Designing a minibinder against a bacterial reductase

The target is 3-oxoacyl-[acyl-carrier protein] reductase from Gracilibacillus boraciitolerans, an enzyme of fatty acid synthesis. The site combines an exposed strand with neighbouring helices and loops, and the binder is a 64-residue miniprotein.

The target sequence, which may be only part of the enzyme: MTHRTLITGASGDIGKEIAMQFANQGHLLVLHYHHNRSAIDEIISKVPKEQILDIIQADLSVKEGLDQFLKLLPRQLDHFIFTSGFTYFGLFQDMTDQQMDNMLHLHLKAPPWKIVQHLIPDMLHQRIGKIVMITSIWG

The starting binder: GKPEEYRNDDNEPIKMMIEEEDGEYLLIYRLNGNIFIEILDSKKEVKEELKELGITDFDYSKLN

In silico complex, binder last:
């Protein structure tokens, strides 16, 4: 099974390392970045072209950017790695039991959860999916 | 379901919950500040994933 993997913040140190690890495992990649295209170009130079499904530039902190990003996403993604450093400060580290439950019932509106909500239907239909929200900037 | 805390082989806390519907399992857990969500296709896959996480005291009678 060839996995289809979205990495947000792929131009950051953590995102770049994750992209290389998944590429080495044979994953097909969708690479998102906001600012640093040269870091994306570095990843592309080291990964077979046929493993790069798409490269999407977007500002996920604004509604227009998030909406456009979601429209551009390929279908049937089965892995999603969110790397954000400080973008959603406190969101993941202090999550309460109620917030964990609310995540599944579409009550959370911050952009990483909007992306999860967009991806989950395909993952449930495929009966496979893995999502990682990384809050650490340590790379 | 209700999140519960477990300890892995390194004595690190894992806050975890599992939801089941129609033989499909949604595993949600927090480990070292990161959040993981996994869709698993069977009780066997749940057992394999919890073993990989180092969780040995999960009550599998809670799963259908």

Every structure and binding effect here, however believable, is computed rather than measured. Substitutions are always in the binder, and residues numbered above 64 are always the target's. Each design is compared with the parent sequence, the best so far.

What do N11D and I39V do together? Asn11 has no steady target contact, while Ile39, on the binder's fourth strand, lies against Met123, Leu124, Arg127 and Ile128 and pairs backbones with Gly129.

Prediction: Affinity is higher, and both substitutions are kept. Val39 retains those contacts, Asp11 makes none, and the binder's Leu26 and Ile35 gain hydrophobic partners. The sheet may settle closer, but neither substitution can be credited alone.

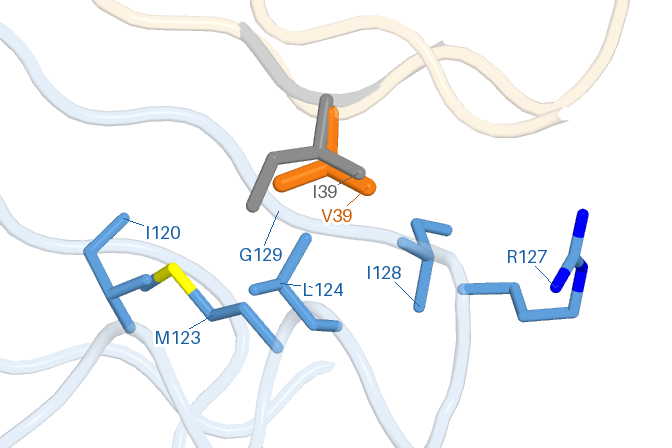
I39V beside Met123, Leu124 and Gly129, with the old side chain gray, the new one orange and target residues blue. Only one of the repeated predictions is pictured each time, with dashes for its possible hydrogen bonds; only those that persist from model to model count as bonds in the text.

How about P3I with F36R? Pro3, in a loop, rests on Asp97, Met100 and Asp101, and Phe36, on the fourth strand, covers Val132.

Prediction: Affinity is far lower, and no reliable bound arrangement emerges. A charge beside nonpolar Val132 is a plausible cause, though the loop change may contribute.

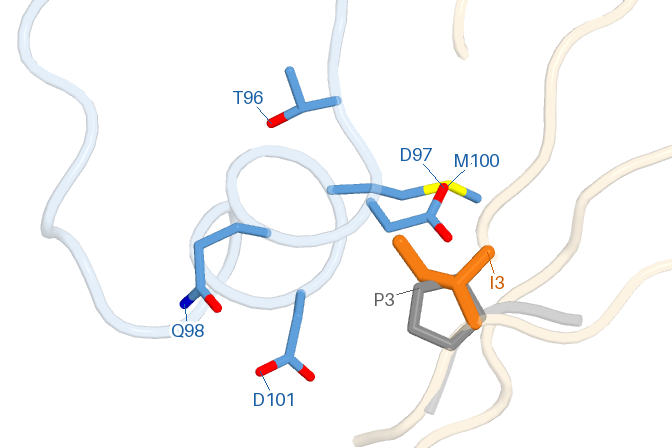
P3I overlaid on the parent's pose, near Asp97, Met100 and Asp101.

Glu38, on the fourth strand, only grazes Gly129 and Lys130. What follows from shortening it with E38D?

Prediction: Affinity is lower, even though Asp38 forms a salt bridge with Lys130. Such a pair may not repay the cost of shedding water from its charges.

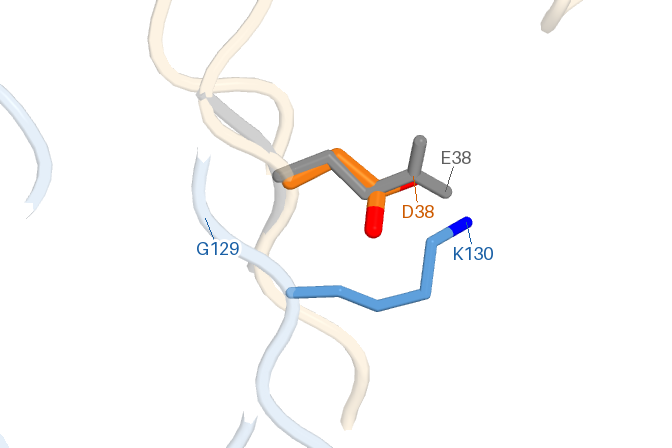
E38D beside Gly129 and Lys130.

Leu26, on the third strand, sits against Leu104 and Leu124. What does L26A do?

Prediction: The design has far lower affinity and cannot be placed on the target with confidence. Alanine probably leaves a gap between these helical leucines.

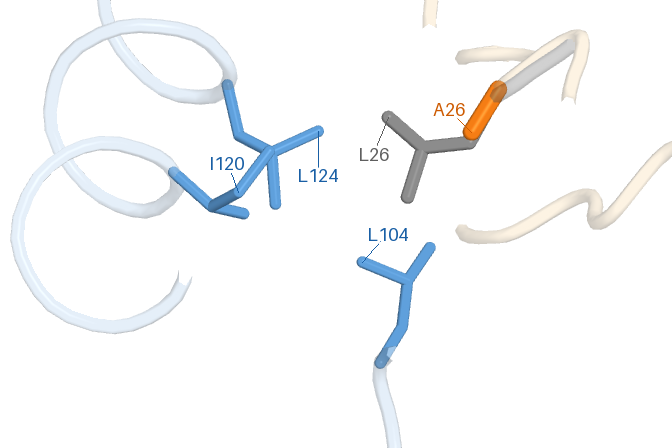
L26A overlaid on the parent's pose, near Leu104, Ile120 and Leu124.

On the same strand, Glu24 touches Leu124 and forms a salt bridge with Arg127. How does E24Y fare?

Prediction: Affinity is much lower. Tyr24 meets Ile120 and Leu124 but leaves Arg127, while the binder's Leu26 loses both leucine partners. The rigid ring seems to push the binder out of position.

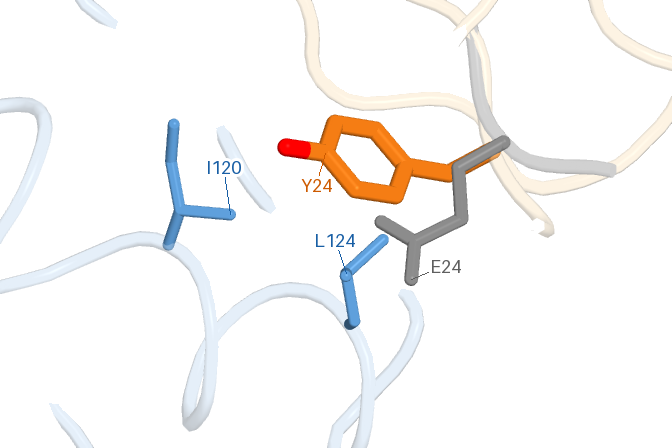
E24Y near Ile120 and Leu124, with the old binder overlaid on the new pose.

What if that glutamate, against Leu124 and Arg127, becomes methionine through E24M?

Prediction: Affinity is higher, and this becomes the parent sequence. Met24 touches both residues without the salt bridge, although a few contacts elsewhere disappear. A flexible nonpolar chain likely suits the leucine and the hydrocarbon stem of the arginine.

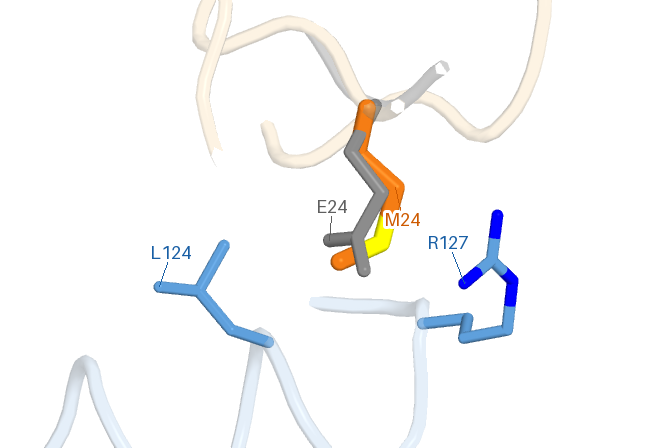
E24M beside Leu124 and Arg127.

Phe36 lies on Val132, in the target's strand. What comes of exchanging rings with F36H?

Prediction: Affinity comes out lower. His36 still reaches Val132, but a smaller, more polar ring presumably covers it less well.

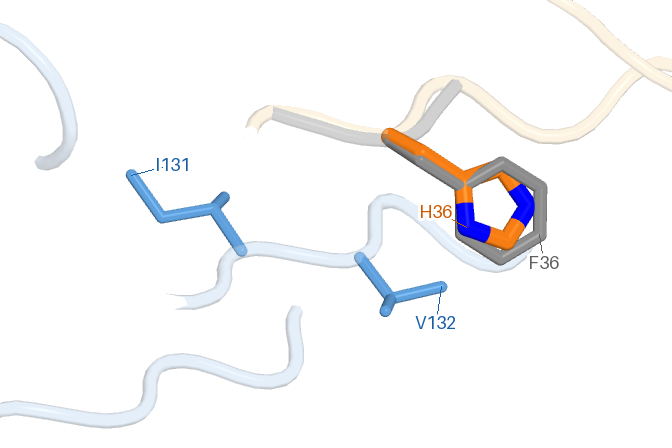
F36H beside Ile131 and Val132.

Asn34, on the fourth strand, hydrogen bonds to the backbone of Thr135. What is the effect of N34D?

Prediction: Affinity is about the same, so Asn34 stays. Asp34 keeps that bond and adds one to the threonine side chain, a gain perhaps offset by the cost of partly burying a charge.

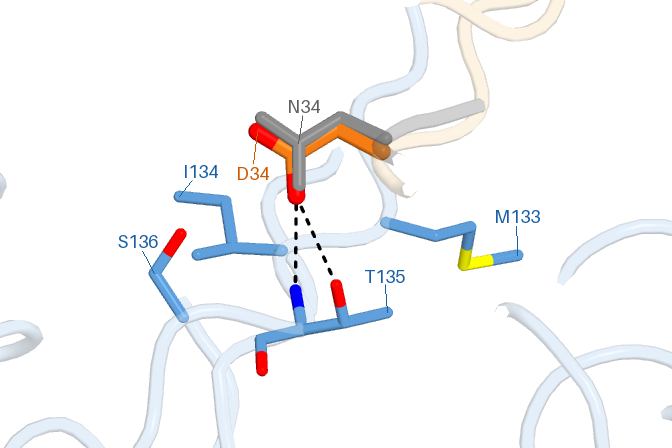
N34D near Ile134, Thr135 and Ser136.

In the present parent sequence, Glu38 leans on Lys130. What happens with E38W?

Prediction: The result is higher affinity, and Trp38 is carried forward. It also lies against Lys130, while the binder's Val39 trades Arg127 for Met123. Given the aspartate result, covering the lysine's long stem appears more useful than pairing with its charge.

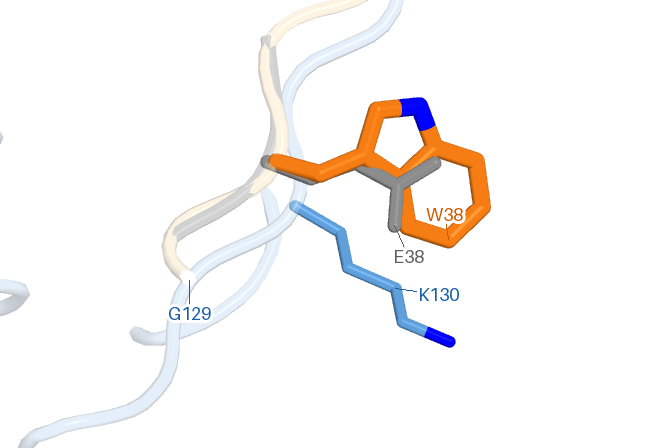
E38W beside Gly129 and Lys130.

Asp10 sits in a loop with no lasting target contact. What does reversing its charge with D10K do?

Prediction: Affinity is essentially unchanged, and the substitution is not kept. Lys10 finds no partner either, which probably explains the indifference.

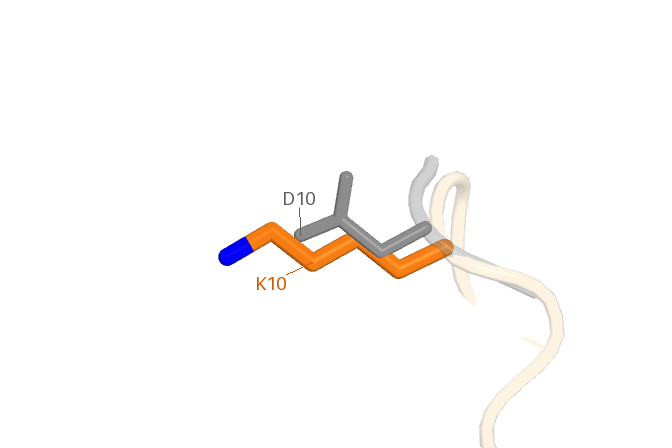
D10K, with no target residue close enough to draw.

Glu21, on the second strand, touches Leu124, and Asp41, in a loop, forms a salt bridge with Arg127. What of swapping their lengths with E21D and D41E?

Prediction: Affinity stays about level, and the parent sequence stands. Asp21 only brushes Leu124, and Glu41 touches Arg127 without the bridge. Neither interaction seems essential, though a new hydrogen bond from the binder's Asn34 to Thr135 may compensate.

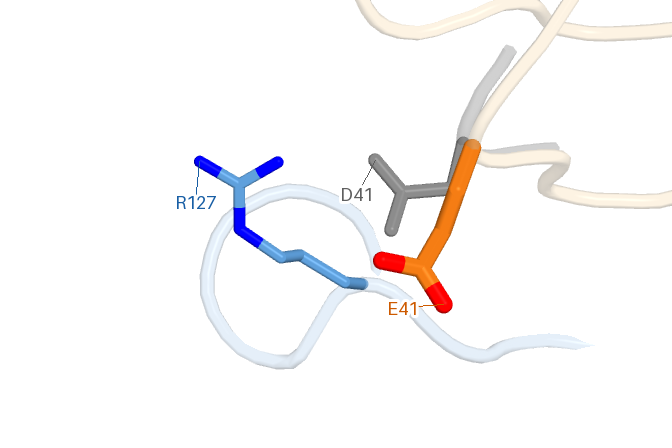
D41E beside Arg127.

Met24 spans Leu124 and Arg127. With Trp38 now in place, how does M24Y fare?

Prediction: Affinity is far lower. Tyr24 holds only Leu124, and the binder's Met17, Leu26 and Val39 each lose a contact. Since methionine has no salt bridge to lose, tyrosine's shape is the likelier trouble in both designs that carry it.

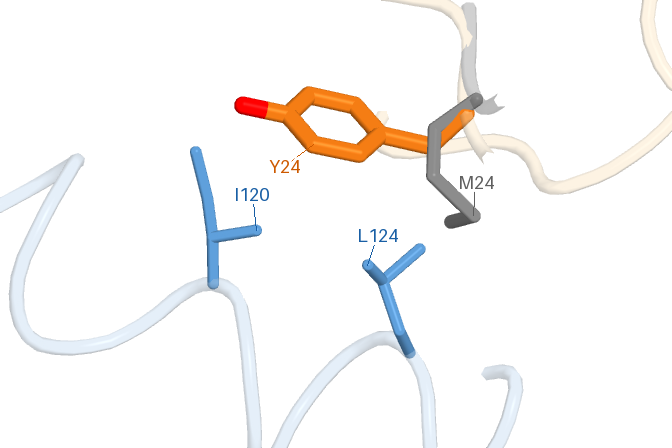
M24Y near Ile120 and Leu124, with the old binder overlaid on the new pose.

Leu26 now rests on Leu104. What does L26N, similar in size but polar, bring?

Prediction: It brings much lower affinity. Asn26 still touches Leu104, but a leucine side chain offers an amide no hydrogen bonds. Together with alanine, this suggests a need for both bulk and nonpolar character.

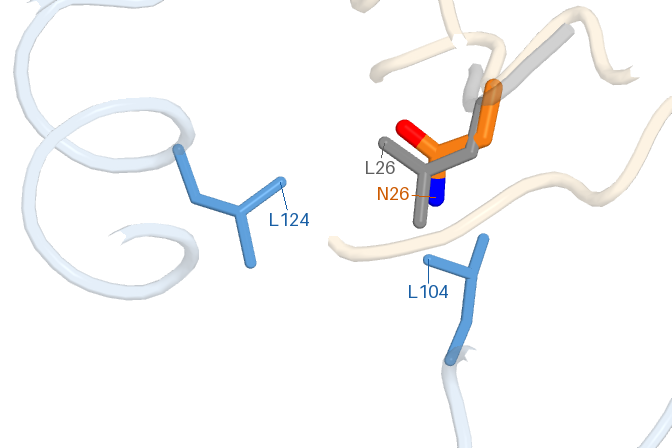
L26N near Leu104 and Leu124.

Met17, on the second strand, contacts Met100 and Asp101, while Phe36 covers Val132. What do M17R and F36V do together?

Prediction: Affinity is far lower. Arg17 gains a salt bridge with Asp101 and hydrogen bonds to the helix backbone, and Val36 still meets Val132, but the binder's Lys15 leaves Met100. Lost nonpolar surface at either position could outweigh the polar gains.

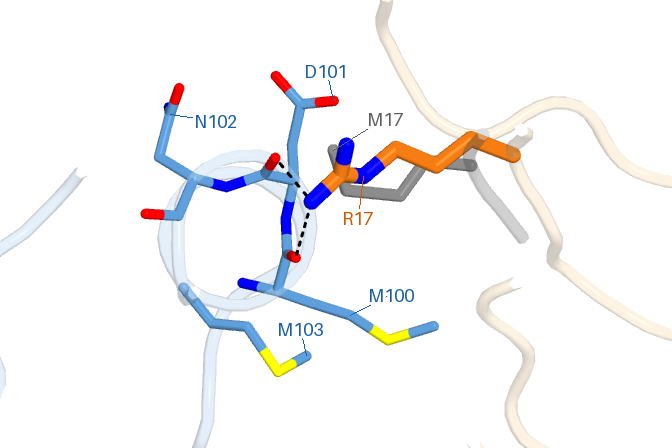
M17R beside Met100, Asp101 and Met103.

Pro3 lies on Asp97 and Met100, and Asp41 pairs its charge with Arg127. How do P3V and D41R change matters?

Prediction: Affinity is higher, and both enter the parent sequence. Val3 adds contact with Asp101, including a hydrogen bond from its own backbone, plausibly because valine has the amide hydrogen that proline lacks. Arg41 lies against Arg127 without a salt bridge, and the binder's Glu19 no longer sits close to the like-charged Asp101. Each substitution's share is unknown.

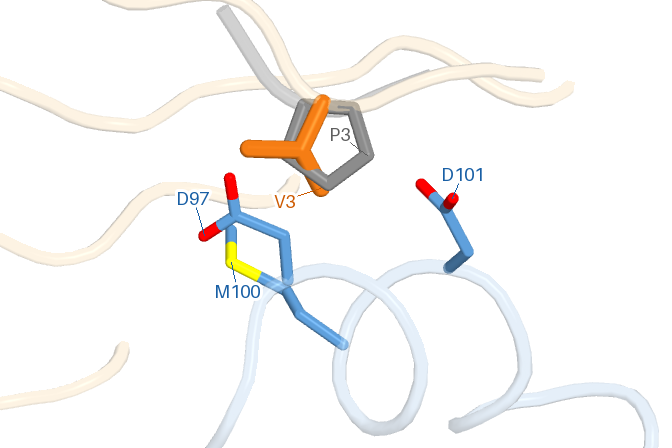
P3V beside Asp97, Met100 and Asp101.

What about M24I with I37Y? Met24 touches Leu124 and Arg127, while Ile37, midway along the fourth strand, lies against Ile131 and pairs backbones with it.

Prediction: Affinity is much lower, with no dependable pose. Tyrosine might crowd the paired strands, or branched isoleucine might fit poorly at position 24; this design cannot tell them apart.

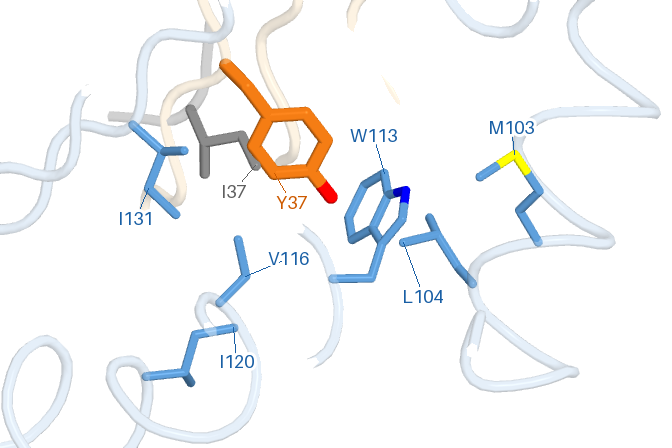
I37Y among Leu104, Trp113, Val116 and Ile131.

Glu21 touches Leu124, and Arg30, on the third strand, lies on Met100 and hydrogen bonds to the backbones of Phe92 and Met95. Where do E21I and R30G lead?

Prediction: They lead to lower affinity. Ile21 scarcely reaches Leu124, Gly30 merely skims Phe92, and the binder's Lys15 loses its salt bridge with Asp97. Removing the arginine's hydrogen bonds is a reasonable suspect, though it is not tested alone.

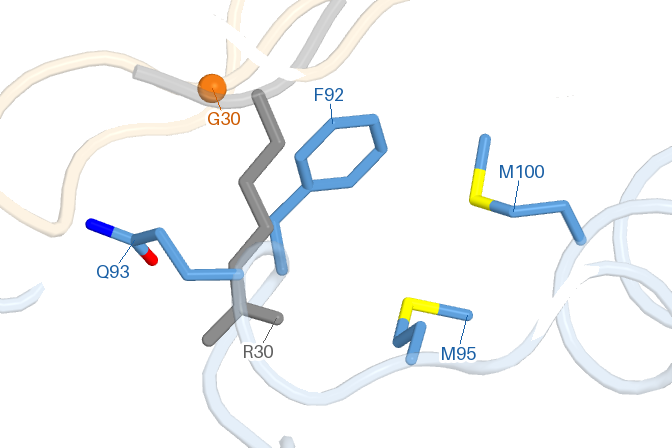
R30G near Phe92, Gln93, Met95 and Met100.

Met24 contacts Leu124 and Arg127, and Leu26 now shares Leu124. What happens with M24V and L26T, both branched near the backbone?

Prediction: Affinity ends up far lower. Val24 touches only Arg127 and Thr26 only Leu104, and the binder's Glu21 also leaves Leu124. Although Val39 picks up that leucine, the shorter side chains probably cover the patch poorly.

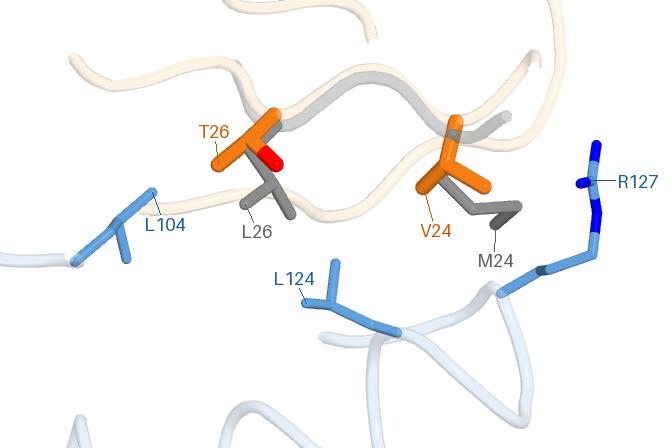
M24V and L26T near Leu104, Leu124 and Arg127.

Val39 sits against Met123 and Ile128 and pairs backbones with Gly129. What does restoring isoleucine with V39I do?

Prediction: Affinity hardly moves, and Val39 stays. Ile39 adds Leu124, while the binder's Ile28 loses Met103. Either residue seems to fit, so the first design's gain may owe something to N11D or to its different background; the contacts do not settle this.

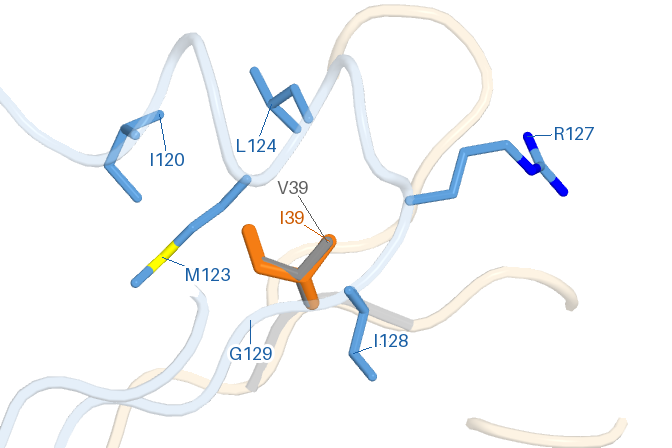
V39I beside Met123, Leu124, Ile128 and Gly129.

The best design overall carries P3V, N11D, E24M, E38W, I39V and D41R. Its predicted affinity is far higher than that of the starting binder, and its interface is modelled with confidence.

Its sequence: GKVEEYRNDDDEPIKMMIEEEDGMYLLIYRLNGNIFIWVLRSKKEVKEELKELGITDFDYSKLN

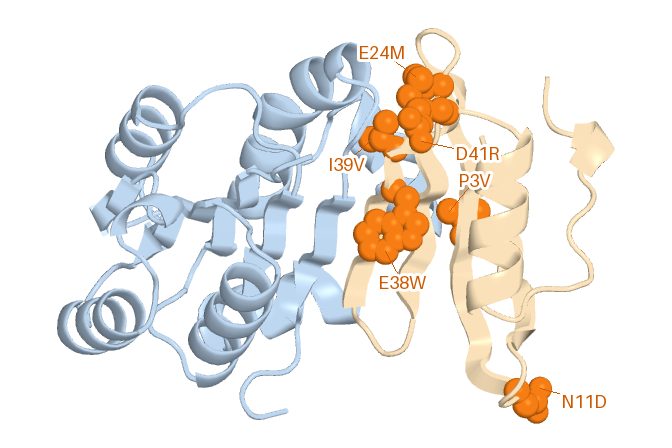
The final complex, with the target pale blue, the binder pale orange and side chains that differ from the start as orange spheres.

So what does this target want? The predictions favor a binder strand whose positions 35, 37 and 39 pair backbones with the target's Met133, Ile131 and Gly129 and carry branched nonpolar side chains, with valine or isoleucine serving at 39. Between them, they favor large aromatic rings: phenylalanine at 36 over Val132 and tryptophan at 38 along Lys130.

Toward the target's Leu104, Leu124 and Arg127, they favor flexible methionine at 24 and leucine at 26. The best design also meets the stretch from Phe92 to Leu104 with Val3, Lys15, Met17, Ile28 and Arg30, though none of these is tested alone.

The predictions argue against tyrosine at 24, small or polar residues at 26, a polar ring at 36 and aspartate at 38. On this surface, well-fitted nonpolar contact is expected to do more for affinity than an added salt bridge.